Biochemist: The target is aspartate 1-decarboxylase from the Cyanobacteriota/Melainabacteria group: MLISIFKSKIHMATITDTLLNYEGSIAIDPELLKAAGLIPGEKVHVLNFDNGQRFETYTIIGKKGEISLRGPAARLGKKGQRVIILSYGLEEAKKAVKIKPKIIHVDPKNKIK

The starting antibody Fv is: VH: QVQLQESGPGLVKPSETLSLTCTVSGFSVDNAMWHWVRQAPGKGLEWLGVIILGEYTNYNTPFTSRLTISVDTSKNQFSLKLSSVTAADTAVYYCAREESLTFDHWGQGTLVTVSS VL: EIVLTQSPDFQSVTPKEKVTITCRASQSTTDARHWYQQKPDQSPKLLIKHTSELDSGIPSRFSGSGSGTDFTLTINSLEAEDAATYYCQQLSLESATFGQGTKLEIK

Predicted starting complex, target first:
């Protein structure tokens, strides 16, 4: 039986911009994408610590230090708010217990601690 | 300042492999999407393919059997190989960086002529 | 596969006139859409990004608009330096497509 298992987390990243009229996505610093094992277009769950919103979107490569919400997602946060960005994988339950999730902690400038 | 510079032979014989290198300065080749685009004399821009974060590639459909895009992180370069070339492959070849869904930097272009 | 068709292919215009170039996509999409200017023997230069945002340093006489399958580039009060070929682009997560180009000449 395949289960959905926690694969990666970018913890308490700071939203650097919201761009309502851009194509919908979350743009993420490429160093954070690589550290979390995320590829462009991968689905992520975003939890807004400051307003309690929870949503799904896909990733794109942003600029250094960037966390921006684009399109409809821009309505779900504001610059300066903190988000938790999660990804999940599908795996057989026996193999899933051996998965070591990638957990990335960042400072207020979105640099890896 | 981010800069891209294409290099490689200006003349390639038919049936051989066209090889080009884009040298990137001021930015890590592992941290963006990198494209090859070409322009035949007097013609429009034609997208060839992309390498994503130094690992993943996607190629325009007509080129999937002939095109390889790769990265050399130690030299901060990415490269194009186009096999079995004909005169139809004569073009100016450009490399470009994609960041945030825009091509924000282009190389100056290099002309490659396919001729006997 | 998305095809971008520009109109017109070629236009000869007088300075200070308004010019409109249209790009039509073969399918409606939410992919990013951009406009480039290319002068002879030069690489393309980004003018308009994300349909309507001017790139840094681009004169305000350039503007972009559109939605769905159709988007446009407008040059208000054309200047001699605007003689060039203009390309629309659609950019997806893993691919790009260019229109066939529109050549503008100054009379």
């Amino acid at each position: 039986m395949l289960i959905s298992i926690f694969k990666s987390k970018i913890h308490m990243a700071t939203i650097t911009d919201t761009l309502l009229n851009y194509e919908g996505s979350i743009a993420i610093d490429p160093e954070l994408l690589k550290a979390a094992g995320l590829i462009p277009g991968e689905k992520v769950h975003v939890l807004n610590f400051d307003n309690g919103q929870r949503f799904e979107t896909y990733t794109i490569i942003g600029k250094k230090g960037e966390i921006s919400l684009r399109g409809p997602a821009a309505r779900l946060g504001k610059k300066g708010q903190r988000v938790i960005i999660l990804s999940y994988g599908l795996e057989e339950a026996k193999k899933a217990v051996k998965i070591k999730p990638k957990i990335i902690h960042v400072d207020p400038k979105n640099k890896i601690k | 300042q981010v800069q891209l510079q294409e290099s490689g032979p200006g003349l390639v014989k038919p049936s051989e492999t066209l090889s080009l290198t884009c040298t990137v300065s001021g930015f890590s080749v592992d941290n963006a999407m990198w494209h090859w685009v070409r322009q035949a004399p007097g013609k429009g821009l034609e997208w060839l393919g992309v390498i994503i974060l130094g690992e993943y590639t996607n190629y325009n459909t007509p080129f999937t059997s002939r095109l390889t895009i790769s990265v050399d992180t130690s030299k901060n370069q990415f490269s194009l190989k186009l096999s079995s070339v004909t005169a139809a492959d004569t073009a100016v070849y450009y490399c470009a960086r994609e960041e945030s869904l825009t091509f924000d930097h282009w190389g100056q272009g290099t002309l490659v002529t396919v001729s006997s | 596969e998305i095809v971008l068709t520009q109109s017109p292919d070629f236009q000869s215009v007088t300075p200070k006139e308004k010019v409109t170039i249209t790009c039509r996509a073969s399918q409606s999409t939410t992919d990013a859409r951009h406009w480039y200017q290319q002068k002879p023997d030069q690489s393309p230069k980004l003018l308009i990004k994300h349909t309507s945002e001017l790139d840094s340093g681009i004169p305000s006489r350039f503007s972009g608009s559109g939605s769905g399958t159709d988007f446009t580039l407008t040059i208000n009060s054309l200047e001699a330096e605007d003689a060039a070929t203009y390309y629309c682009q659609q950019l997806s997560l893993e691919s790009a497509t260019f229109g066939q180009g529109t050549k503008l000449e100054i009379k």

Structural biologist: Every structure and outcome here is a computed prediction, not a measurement.

Biochemist: Numbering sequentially along each chain, what does VH M33V do?

Structural biologist: It reduces predicted binding. VH Met33 rests against target Ile61, whereas the valine variant cannot be placed reliably. A side chain that branches next to the backbone may fit poorly here.

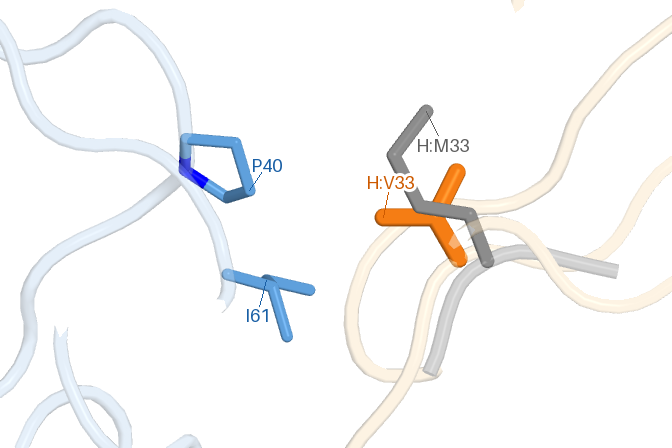
VH M33V near target Pro40 and Ile61, with the old side chain gray, the new one orange and target residues blue. These views use one predicted model apiece and draw its polar contacts as dashes; the text follows the consensus of the predictions, so the two can differ.

Biochemist: What about VH S100R?

Structural biologist: Predicted binding is greatly reduced. VH Ser100, in CDR-H3, makes a backbone-to-backbone hydrogen bond with target Ile61. With arginine no dependable complex emerges, perhaps because its positive charge would sit near target Lys63 and Arg70.

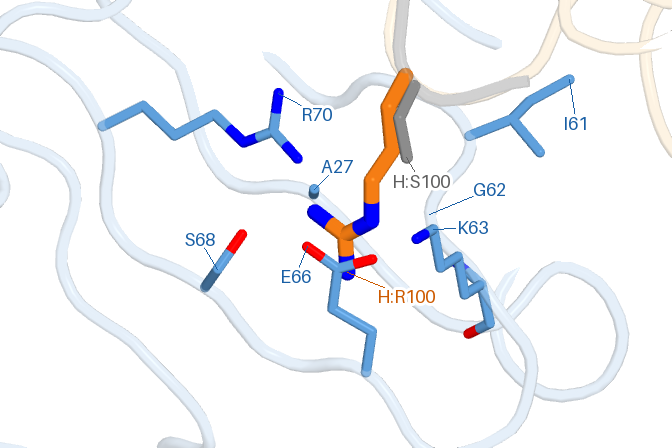
VH S100R laid onto the earlier pose, near target Ile61, Lys63, Glu66 and Arg70.

Biochemist: And VL D31G together with VL L93P?

Structural biologist: The pair improves predicted binding and becomes the running best. VL position 31 only grazes target Glu23 either way. In CDR-L3, Pro93 keeps the leucine's contact with target Tyr58 and adds target Pro40 and Gly41. Meanwhile VH Met33 gains target Pro40, which VH Leu53 trades for target Lys34. The rigid proline ring may suit this surface, but neither mutation is tested alone.

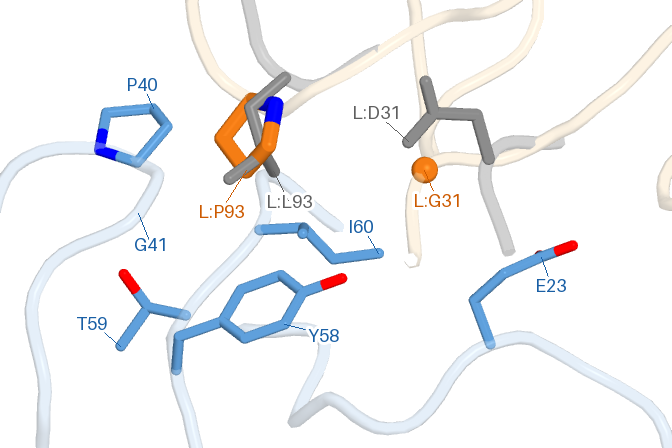
VL L93P and D31G with target Glu23, Pro40, Gly41 and Tyr58.

Biochemist: How do VH A32P and VH L101F fare together?

Structural biologist: They sharply reduce predicted binding. Beforehand, VH Ala32 brushes target Ile61 and VH Leu101 lies against target Ile60; afterwards, the placement is uncertain. Proline might distort CDR-H1, or phenylalanine might be too bulky, and the effects cannot be separated.

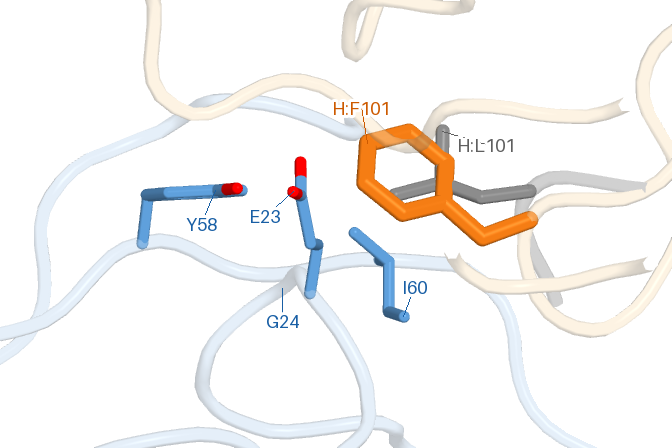
VH L101F near target Tyr58 and Ile60.

Biochemist: What happens with VH L53Y?

Structural biologist: There is a large reduction in predicted binding. VH Leu53, in CDR-H2, nestles against target Lys34 and Ile61. The tyrosine variant has no trustworthy docked structure, so I can only infer that its ring lacks room.

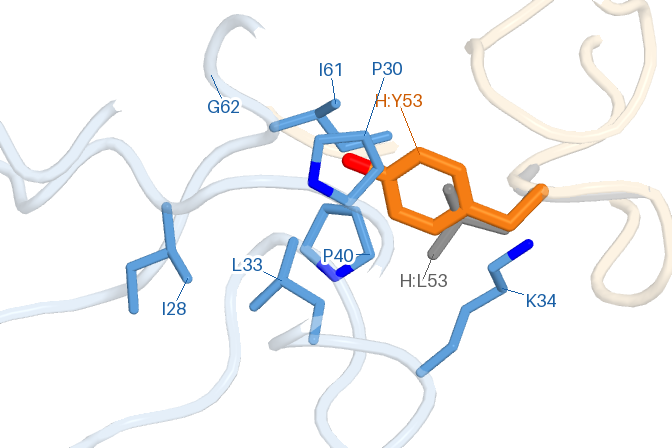
VH L53Y laid onto the earlier pose, near target Leu33, Lys34, Pro40 and Ile61.

Biochemist: And VH S100D?

Structural biologist: Predicted binding is reduced. Aspartate forms a salt bridge with target Arg70, but the serine's hydrogen bonds to the backbone of target Ile61 disappear. The new charge pair apparently does not repay losing hold of that strand.

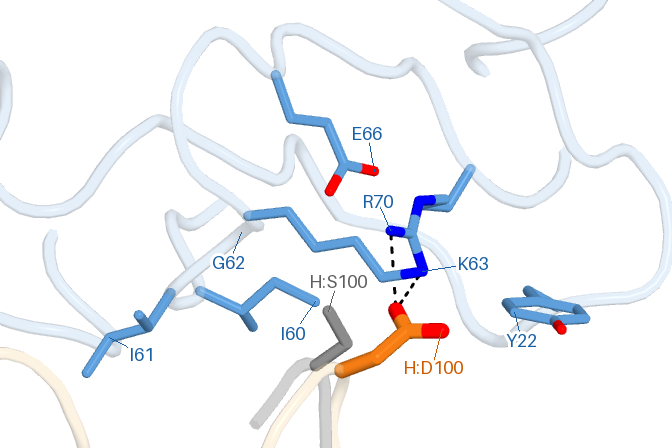
VH S100D with target Ile61, Lys63 and Arg70.

Biochemist: What does VH A32W do?

Structural biologist: It strongly reduces predicted binding. Where alanine hardly reaches target Ile61, tryptophan presses on target Pro30, Ile61, Gly62 and Lys63. However, VH Asn31 loses its hydrogen bond to target Lys34. The bulk may displace CDR-H1, so more contact need not mean a better fit.

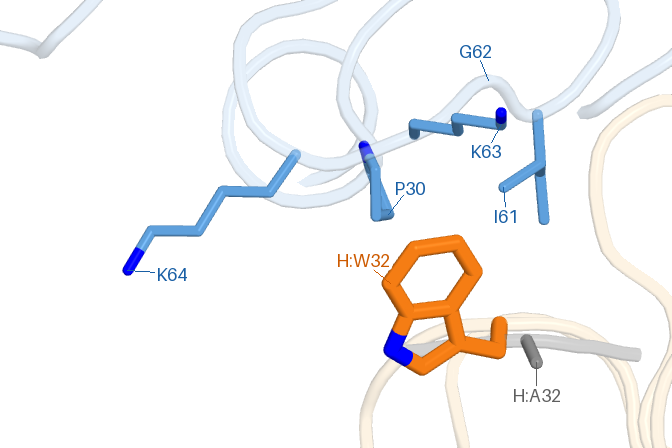
VH A32W with target Pro30, Ile61, Gly62 and Lys63.

Biochemist: How about VL G31N?

Structural biologist: Predicted binding is essentially unchanged, and glycine stays. Both residues merely skim target Glu23, suggesting that this CDR-L1 side chain contributes little.

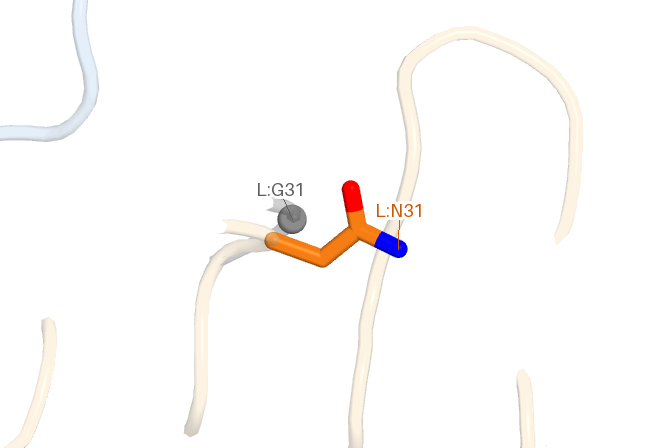
VL G31N, with no target residue close enough to draw.

Biochemist: And VH L101D combined with VL P93S?

Structural biologist: This variant reduces predicted binding. VH Asp101 still meets target Ile60, but VL Ser93 loses target Tyr58 and only brushes Pro40 and Gly41. VH Met33 also leaves target Pro40, and VL His50 loses its hydrogen bond to target Glu23. A charge against a hydrophobic residue, looser packing, or both could be responsible.

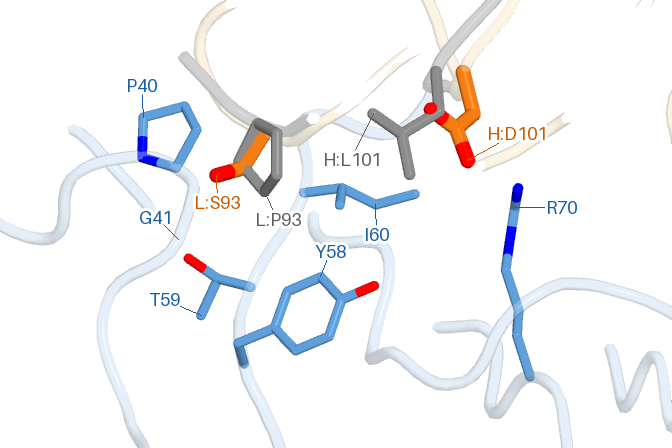
VL P93S and VH L101D with target Pro40, Gly41, Tyr58 and Ile60.

Biochemist: What about VH L101I alone?

Structural biologist: Predicted binding is greatly reduced. Both isomers contact target Ile60, so the contacts do not explain it. Isoleucine branches closer to the backbone, which might disturb the shape of CDR-H3.

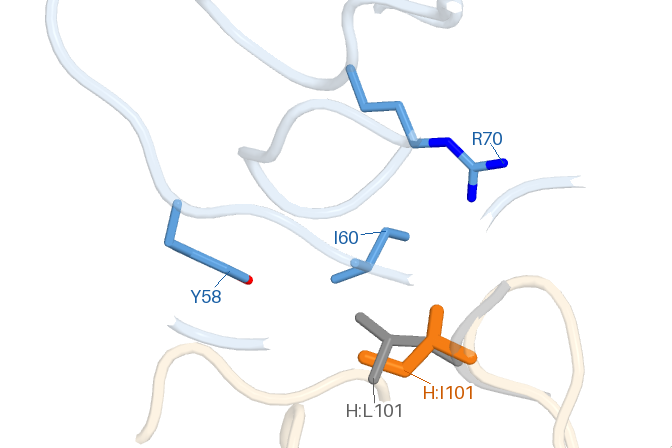
VH L101I with target Tyr58, Ile60 and Arg70.

Biochemist: What comes of VL A32H?

Structural biologist: A steep reduction in predicted binding. VL Ala32 sits against target Glu23, and with histidine the antibody finds no convincing position. The space may admit a methyl group but not a ring.

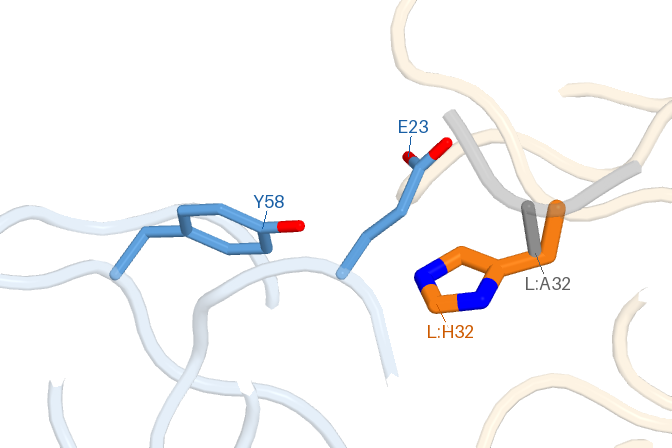
VL A32H near target Glu23 and Tyr58.

Biochemist: And VL T30R with VL E53R?

Structural biologist: They leave predicted binding about unchanged and are not kept. VL Thr30 lightly touches target Glu23 and Tyr58, while its replacement has no consistent partner. VL Arg53 packs against and hydrogen-bonds to target Tyr22 as glutamate does, so that contact seems to accept either charge. VH Glu99 loses its packing with target Lys63, and VL His50 its hydrogen bond to target Glu23, with no evident net cost.

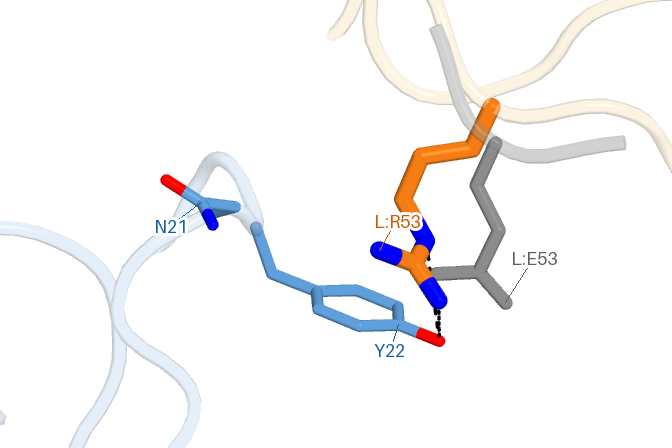
VL E53R with target Asn21 and Tyr22.

Biochemist: How does VH S100L fare?

Structural biologist: Predicted binding is improved, making this the running best. Leucine lacks the serine hydroxyl but preserves the backbone-to-backbone bond with target Ile61, and adds packing against target Gly62 and Lys63. VL Glu53 stops packing against target Tyr22. The gain plausibly comes from covering nonpolar surface, such as the lysine's hydrocarbon stem, while holding the strand that aspartate releases.

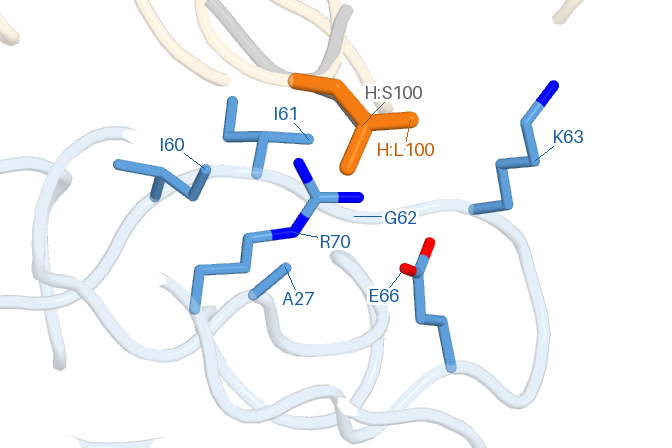
VH S100L with target Ile61, Gly62 and Lys63.

Biochemist: What about VL E94H?

Structural biologist: Predicted binding is much the same, so glutamate remains. It has no lasting target contact, whereas histidine hydrogen-bonds to the backbone of target Pro40. That bond may do little more than replace one with water.

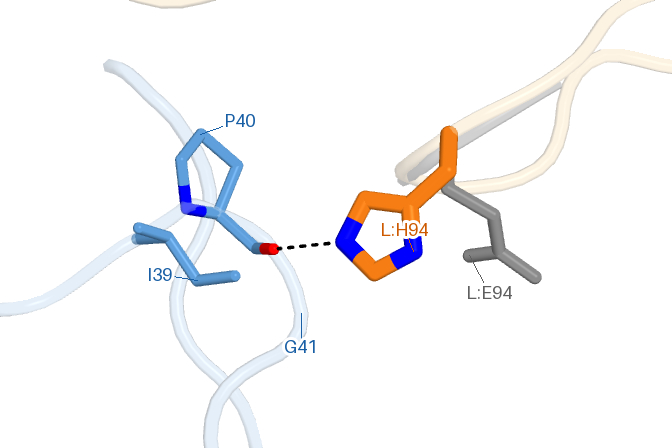
VL E94H with target Ile39, Pro40 and Gly41.

Biochemist: And VH N31L?

Structural biologist: This leaves predicted binding effectively unchanged, and asparagine is retained. Leucine keeps the contact with target Pro30 but exchanges hydrogen bonds to target Glu31 and Lys34 for packing against that glutamate. VH Asp30 switches from a backbone hydrogen bond to a salt bridge with target Lys34, which may compensate.

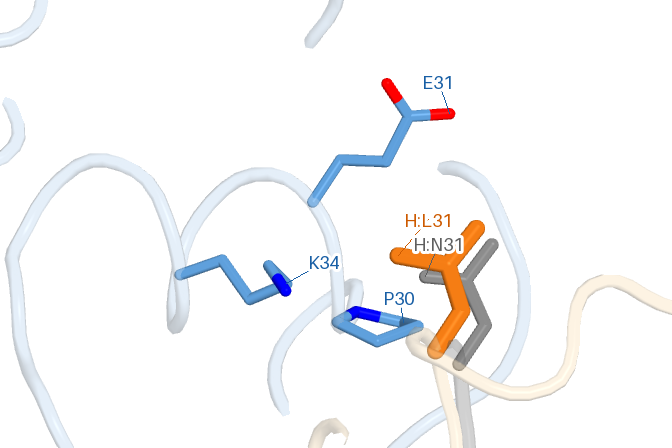
VH N31L with target Pro30, Glu31 and Lys34.

Biochemist: What does VL P93Y do?

Structural biologist: It reduces predicted binding. Tyrosine meets target Pro40, Gly41 and Tyr58 just as proline does, so the contacts offer no explanation. Proline's compactness or its restraint on the loop may matter.

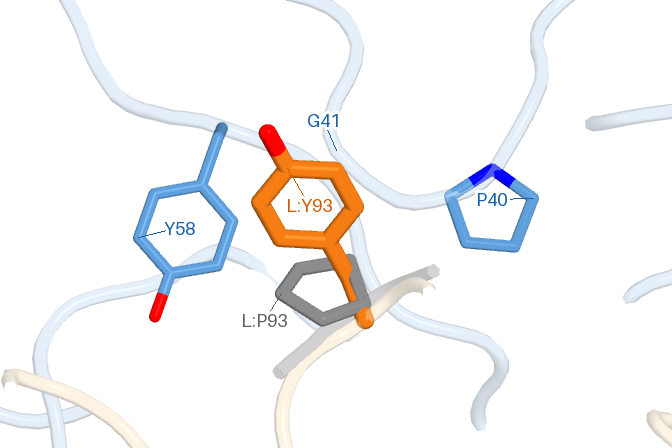
VL P93Y with target Pro40, Gly41 and Tyr58.

Biochemist: And VH M33A?

Structural biologist: Predicted binding is improved, and the mutation is carried forward. Methionine lies against target Pro40 and Ile61, while alanine scarcely reaches the latter. VH Leu53, however, gains contacts with target Leu33 and Pro40. Removing bulk may let CDR-H2 settle closer. Valine is also smaller than methionine yet reduces predicted binding in the starting design, so its branching or the different background may matter.

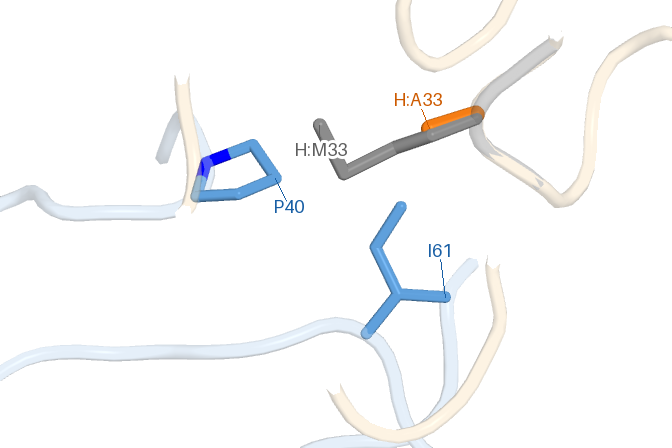
VH M33A with target Pro40 and Ile61.

Biochemist: Which design is best overall?

Structural biologist: The one carrying VH M33A and S100L with VL D31G and L93P. Its interface is modelled with confidence, and predicted binding is greatly improved over the start. Its sequence is: VH: QVQLQESGPGLVKPSETLSLTCTVSGFSVDNAAWHWVRQAPGKGLEWLGVIILGEYTNYNTPFTSRLTISVDTSKNQFSLKLSSVTAADTAVYYCAREELLTFDHWGQGTLVTVSS VL: EIVLTQSPDFQSVTPKEKVTITCRASQSTTGARHWYQQKPDQSPKLLIKHTSELDSGIPSRFSGSGSGTDFTLTINSLEAEDAATYYCQQLSPESATFGQGTKLEIK

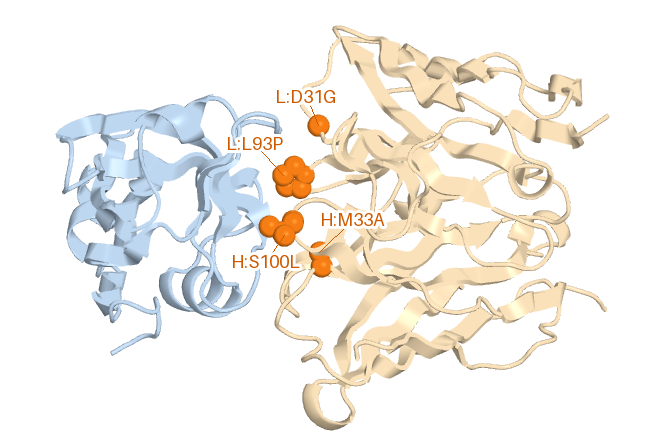
The whole final complex, with the target pale blue, the binder pale orange and side chains that differ from the start as orange spheres.

Biochemist: So what does this target want from a binder?

Structural biologist: The predictions favor close, mostly nonpolar packing around the target's Tyr58 to Ile61 strand and its Pro40. In CDR-H3, they favor leucine at VH 100, with its backbone bonded to target Ile61, and leucine at VH 101 against target Ile60. VH Leu53 spans target Leu33, Lys34, Pro40 and Ile61 when VH 33 is a small alanine. VH Ile52 and Tyr56 cover target Pro40 and Ile39, and compact VL Pro93 fits target Pro40, Gly41 and Tyr58.

Polar contacts surround this core. VH Asp30 and Asn31 engage the target helix bearing Lys34, VH Glu99 forms a salt bridge with target Lys63, and VL His50 and Glu53 hold the target loop at Tyr22 and Glu23. VH 31 and VL 31, 53 and 94 appear tolerant of the substitutions tried.

The predictions disfavor large rings at VH 32, VH 53, VL 32 and VL 93, branching near the backbone at VH 33 and VH 101, and either charge at VH 100.